# Fitting a minibinder to a Pedobacter TPR protein

The starting design is a 92-residue minibinder that rests its second and third helices against the C-terminal region of a tetratricopeptide repeat (TPR) protein sequence from Pedobacter cryoconitis.

Target sequence: MLLFILCRPGLAQYVIKEADARYELLDYRKAIDLYEQAYKKKASLHAVERLAECNTRIEDYKQAESWYAIAVIMPDAAISDHLNYAKALQNNAKYSEAKAEYLKYAYSQEV

Starting binder: QAASSGRTFAEQFRHAPGGSNLEDLRRNFRRNMRLFAEELEEATAAERAAARENGGEVSPEEEAREFAELEQMFQQMKSAYEEQKRRVEAQQ

Predicted structure:
Amino acid sequence: MLLFILCRPGLAQYVIKEADARYELLDYRKAIDLYEQAYKKKASLHAVERLAECNTRIEDYKQAESWYAIAVIMPDAAISDHLNYAKALQNNAKYSEAKAEYLKYAYSQEV
Amino acid sequence: QAASSGRTFAEQFRHAPGGSNLEDLRRNFRRNMRLFAEELEEATAAERAAARENGGEVSPEEEAREFAELEQMFQQMKSAYEEQKRRVEAQQ
Repeated sequence: MLLFILCRPGLAQYVIKEADARYELLDYRKAIDLYEQAYKKKASLHAVERLAECNTRIEDYKQAESWYAIAVIMPDAAISDHLNYAKALQNNAKYSEAKAEYLKYAYSQEV
Repeated sequence: QAASSGRTFAEQFRHAPGGSNLEDLRRNFRRNMRLFAEELEEATAAERAAARENGGEVSPEEEAREFAELEQMFQQMKSAYEEQKRRVEAQQ
């Protein structure tokens, strides 16, 4: 009974709020730990985007790229996630892949 | 500034005129995005052609420089569009 309560999606939201507070204090390593905990309980685009952003801030570009790669395939991905993924790919010298992500953004602007 | 037909790719991008409405801003940005996409595709084709001709030798420093130039042009276009859009929306 209590295990179902502790694993409910609402608990992930409390962890995300604490992670956001650490992010605002520029405490990126603690924010990463909390966002990862939230992600394990319930995958969310917000947690993935924050994980990628925090890893960029601490200059872990391989981790940042990995999290942006997850973000861009999520069903609720924002078109801006493709731009951030392109920058992460560029930081890892993956220029052909970065161009492909910029192309996806450019084509998405056609109406 | 230059009106000549010999303009560089960066000189072909245009900011929307003052007084543009949201529809004009979107149309101008879409035009610039088409030009940017064409430049990306041309750069990719040129890289493939150079790889075949030069035995696959591509300078990483040149590749990084070329990409940074494209990325800088993109950011300038996007920032200008977003700034103009914010200004028009604030007038509504």

Binder helix 2 runs from the target's tail, at Q109 and E110, past Y107 and L103 to K99. On helix 3, F67 sits among target Q90, Y95, A98, K99 and Y102, while F74 and K78 cover target L83 and Y105. All structures and binding effects here are computed rather than measured, so they may be mistaken. Each step mutates the reference, meaning the best design so far.

## Step 1: F74L

F74L makes a much poorer predicted binder. The original ring lies against target L83, Y102 and Y105, and with leucine no reliable binding pose emerges. Leucine may fill this space badly in the starting arrangement.

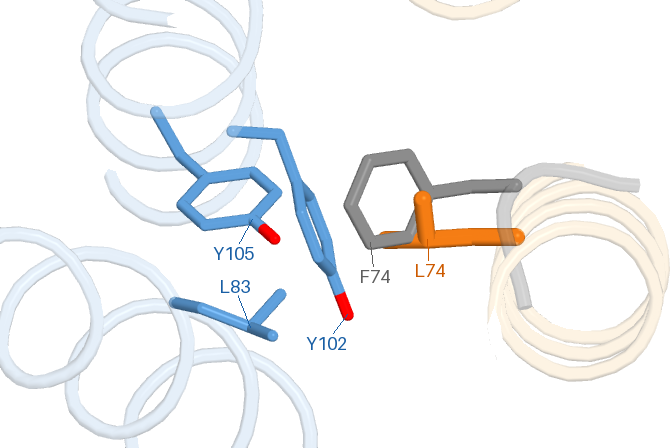
F74L beside target L83, Y102 and Y105, with the old side chain gray, the new one orange and target residues blue. Here and below, any dashes link polar atoms that lie close in one sampled model; the discussion ignores those that don't recur across predictions.

## Step 2: F29N, F36I, E41P, A43I

With F29N, F36I, E41P and A43I in helix 2, predicted affinity decreases sharply. In the reference, F29 meets target Q109, F36 meets Y102, E41 hydrogen-bonds to Y107 and A43 grazes K99. The variant's placement is uncertain. Proline could disrupt the helix, though its effect is not isolated.

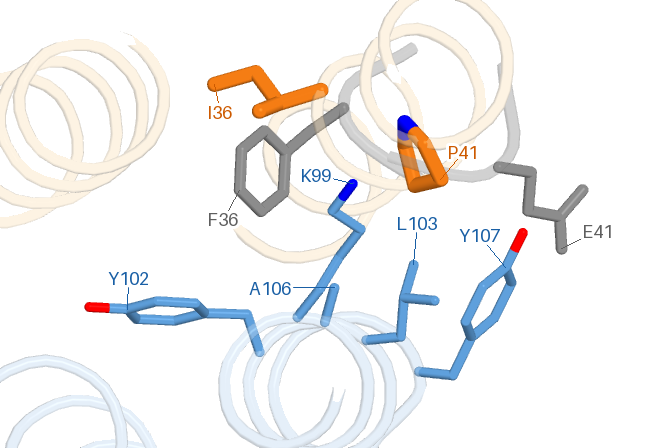
E41P and F36I near target Y102, L103 and Y107.

## Step 3: A37F, T44S, F67Y, Q75M

Together, A37F, T44S, F67Y and Q75M are far inferior by the score. T44 and Q75 are peripheral, but A37 rests on target Y107 and F67 is well surrounded. Added bulk at either of those sites might explain why no convincing complex forms.

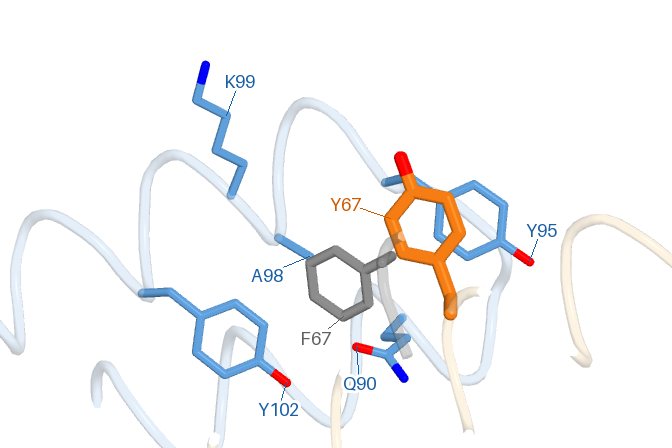
F67Y among target Q90, Y95, A98, K99 and Y102.

## Step 4: F29D, A37G, L40F, E47Q

The modelled interaction gets much weaker with F29D, A37G, L40F and E47Q. The set removes the charge that pairs with target K99, enlarges the side chain against Y102 and L103, trims the one against Y107 and puts an acid where Q109 meets the binder. Without a dependable pose, the cause stays open.

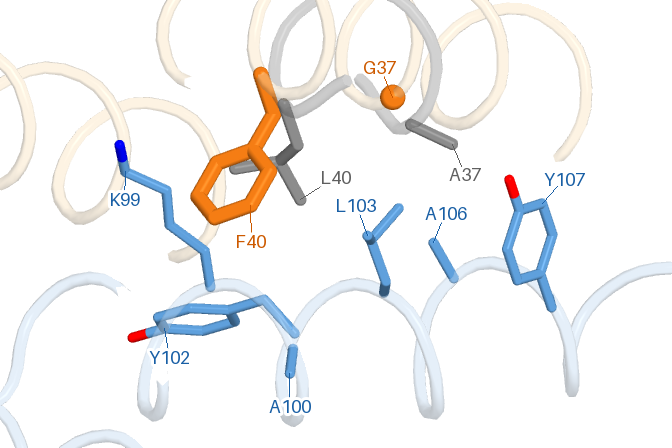
L40F and A37G laid onto the reference pose, near target K99, Y102, L103 and Y107.

## Step 5: R30A

R30A is predicted to be helpful, and this variant becomes the reference. The helix 2 arginine lies along target Q109 and E110 without a salt bridge, whereas alanine contacts V111. Binder E47 also gains a hydrogen bond to target S96. A short nonpolar side chain may let the target's terminal valine settle closer.

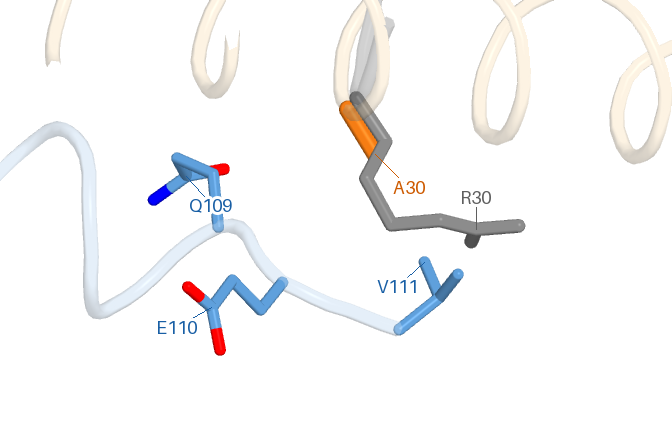
R30A beside target Q109, E110 and V111.

## Step 6: K78I

Predicted affinity decreases steeply with K78I. Lysine reaches from helix 3 to target L83 and Y105, and the isoleucine variant cannot be placed with confidence. In this background, a shorter, branched side chain may fit less well than a flexible one.

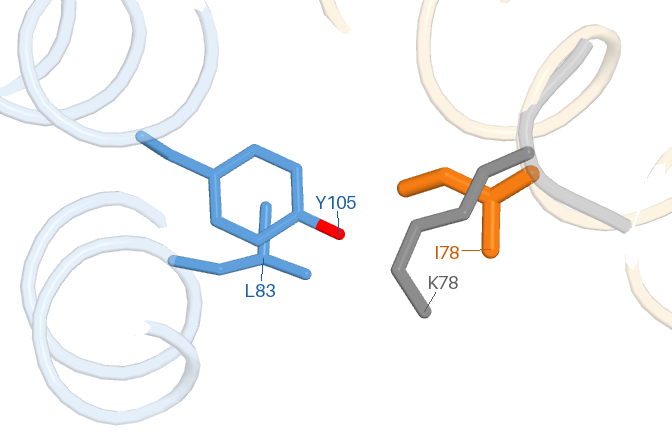
K78I beside target L83 and Y105.

## Step 7: E41L

E41L is predicted to be very harmful. The helix 2 glutamate leans on target L103 and hydrogen-bonds to Y107. Leucine offers nonpolar surface but cannot make that bond, a plausible reason why the variant lacks a clear pose.

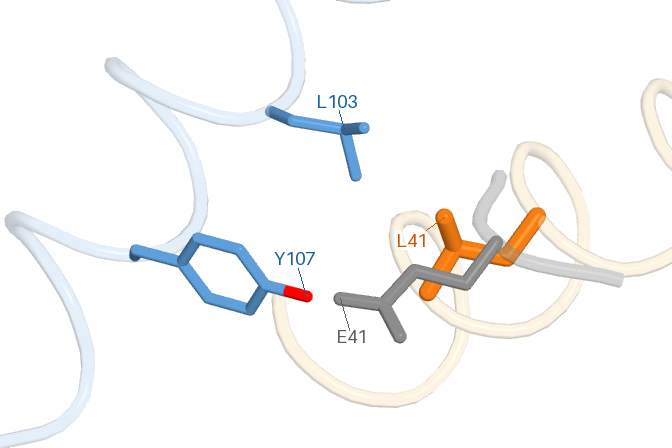
E41L beside target L103 and Y107.

## Step 8: K78W

K78W gives a far poorer predicted binder. Lysine's contacts with target L83 and Y105 again give way to an uncertain pose. Simply making this position more hydrophobic appears insufficient, even beside nonpolar partners.

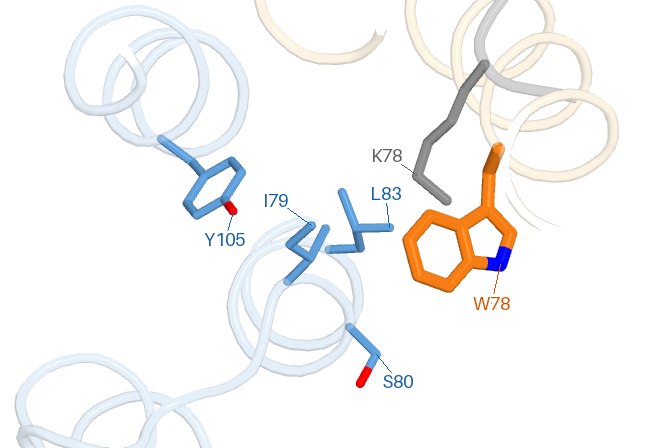
K78W near target I79, S80, L83 and Y105.

## Step 9: A37G, F67V, F74I, K78I

With A37G, F67V, F74I and K78I, the modelled interaction gets stronger, and all four enter the reference. G37 only skims target Y107, where alanine rested. V67 keeps target Q90, Y95 and Y102 but releases A98 and K99. I74 and I78 both leave target L83 and stay on Y105, with I74 also holding Y102.

Elsewhere, binder R26 and R34 gain hydrogen bonds to the target backbone at E110 and Y107, while binder F29 and F36 lose their packing. Smaller side chains may let the helices reseat together. K78I alone is predicted to be very harmful in step 6, so its effect seems to depend on its neighbors.

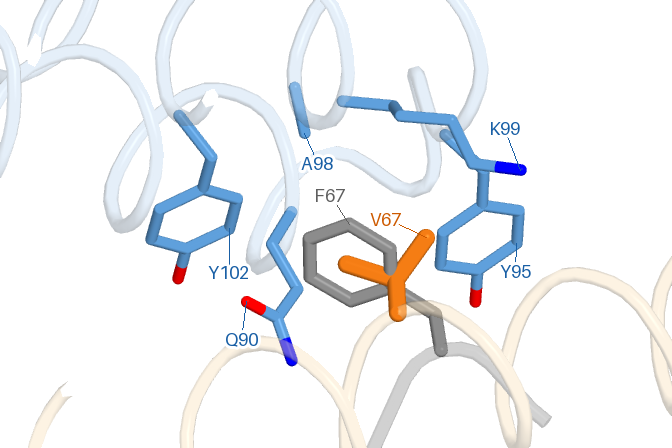
F67V among target Q90, Y95, A98, K99 and Y102.

## Step 10: R26Q, R34K, R48Y, V67T

R26Q, R34K, R48Y and V67T leave predicted affinity about level and are not kept. Q26 and K34 give up the bonds to the target backbone at E110 and Y107. However, Y48 replaces a positive charge near target K99 with a hydrogen bond, T67 keeps valine's partners and adds K99, and binder E63 gains a salt bridge to that lysine. Gains and losses may cancel.

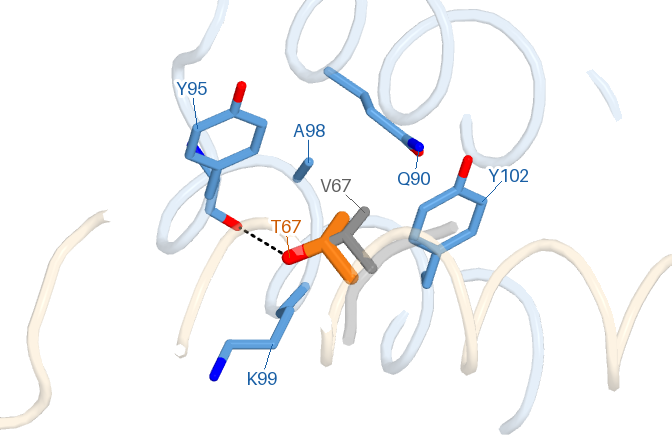
V67T among target Q90, Y95, A98, K99 and Y102.

## Step 11: R26H, E38N, E41F, I74F

The combination of R26H, E38N, E41F and I74F is far inferior by the score. H26 loses the bond to the target's E110 backbone, and F41 keeps L103 but loses Y107. N38 does hydrogen-bond to target Y107, and F74 adds A106. Step 7 makes the loss of E41 a reasonable suspect, though the others could contribute.

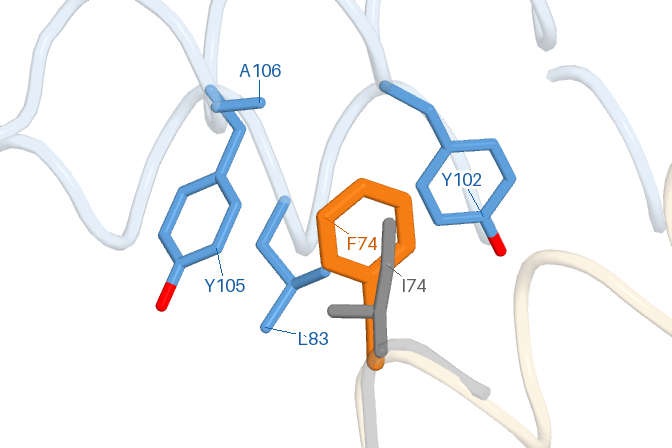
I74F near target L83, Y102, Y105 and A106.

## Step 12: H15E

H15E is predicted to be harmless, and the reference stays as it is. Neither side chain at this binder loop position contacts the target consistently, which probably explains the indifference.

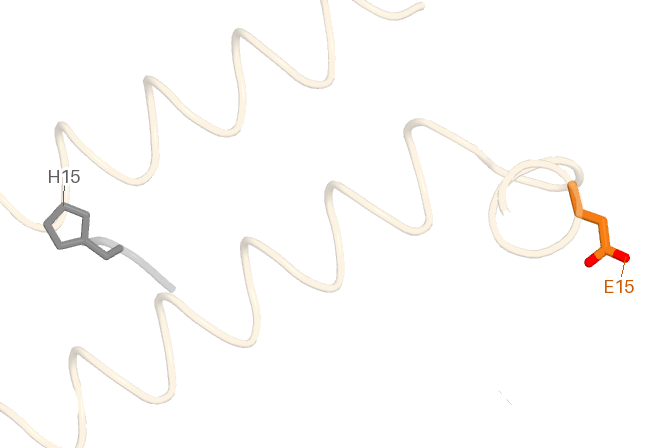
H15E with the old binder laid onto the new pose and no target residue near enough to draw.

## Step 13: A68S

A68S is about equal by the score and is not adopted. Both alanine and serine merely brush target Q90 from helix 3. A salt bridge appears between binder E47 and target K99, without evident benefit.

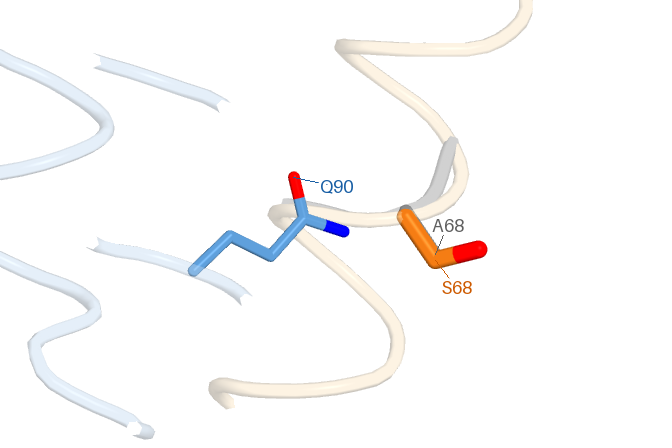
A68S beside target Q90.

## Step 14: G37Y, E63M, V67W, A68Q

G37Y, E63M, V67W and A68Q produce a much poorer predicted binder. In the reference, G37 lies close to target A106 and Y107, E63 and V67 touch Y95, and A68 borders Q90. No trustworthy pose remains, perhaps because large rings at 37 and 67 hold the helices off the target.

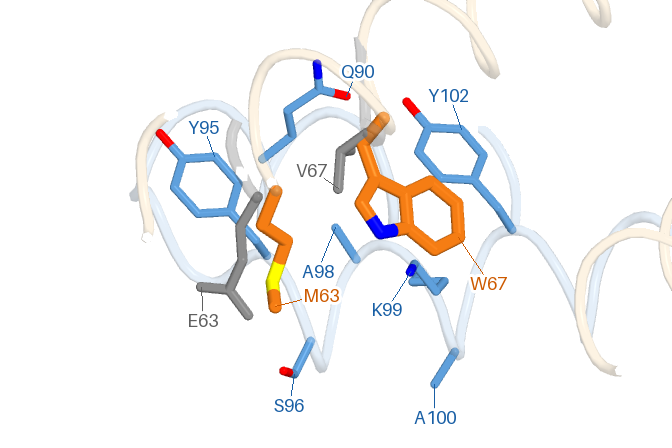
V67W and E63M laid onto the reference pose, near target Q90, Y95, S96, K99 and Y102.

## Step 15: R26I, G37N, L70I, I78T

Predicted affinity decreases greatly with R26I, G37N, L70I and I78T. N37 adds hydrogen bonds to target A106 and E110, T78 adds one to Y105, and I70 keeps leucine's partners, K99 and Y102. But binder positions 26 and 34 lose their bonds to the target backbone at E110 and Y107, and M33 slips off Y105. The new polar contacts may come at the expense of overall fit.

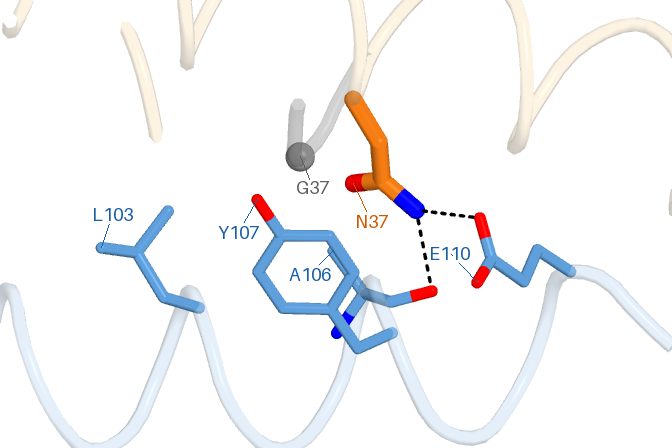
G37N near target L103, A106, Y107 and E110.

## Step 16: M33V

The modelled interaction is essentially unchanged by M33V, so methionine stays. Valine reaches the same target residues from helix 2, namely Y105, A106 and Q109. Binder G37 gains a backbone hydrogen bond to target Y107, and V67 picks up K99. Methionine's extra length seems dispensable.

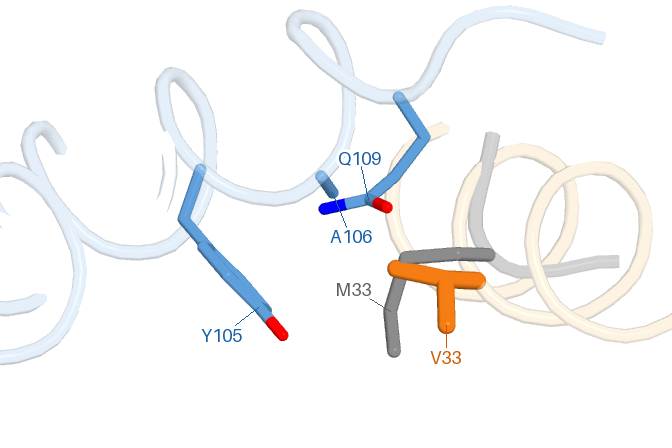
M33V beside target Y105, A106 and Q109.

## Step 17: L40I

Predicted affinity increases with L40I, which joins the reference. Both isomers sit against target L103, but the backbones of nearby binder G37 and E38 now hydrogen-bond to target Y107. Isoleucine's branching may adjust how helix 2 sits. The G37 bond also appears in step 16, so it is unlikely to explain the gain alone.

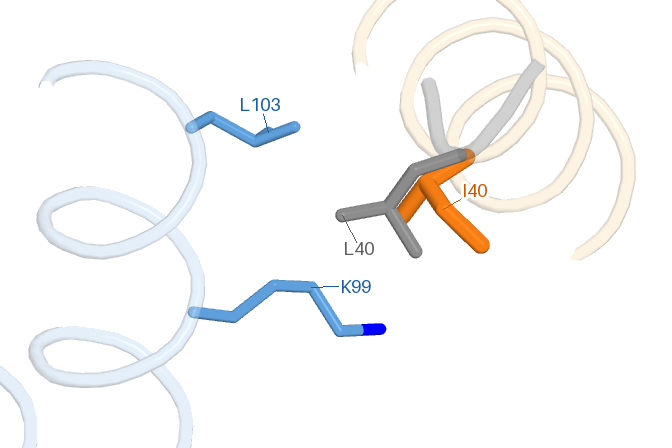
L40I beside target K99 and L103.

## The resulting design

The best design carries R30A, A37G, L40I, F67V, F74I and K78I. It is far superior to the start by the score, and its interface is confidently predicted.

Final binder: QAASSGRTFAEQFRHAPGGSNLEDLRRNFARNMRLFGEEIEEATAAERAAARENGGEVSPEEEAREVAELEQMIQQMISAYEEQKRRVEAQQ

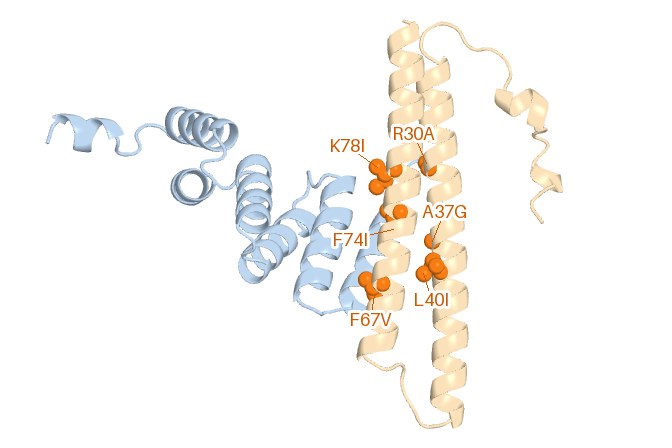
The final complex, with the target pale blue, the binder pale orange and side chains that differ from the start as orange spheres.

## What this target wants

On binder helix 2, the predictions favor alanine at 30 beside target V111, isoleucine at 40 against L103, and glutamate at 41 to hydrogen-bond to Y107. Position 37 seems best kept small, while methionine or valine serves at 33. Binder R26 and R34 hold the target's backbone near its tail, although other polar residues are tolerated there in combination.

On helix 3, they favor aliphatic V67, L70, I74 and I78 along target Y95, Y102 and Y105. The mutations at 67, 74 and 78 are supported only as a group with A37G. Polar residues border this strip, with binder E63 bonding to target S96, E66 to K99 and E71 to Q90.

The predictions argue against nonpolar replacements for E41, and against F74L, K78I or K78W alone while the original helix 3 packing is in place. Larger residues at 37 and tyrosine or tryptophan at 67 also look risky, though they appear only alongside other mutations.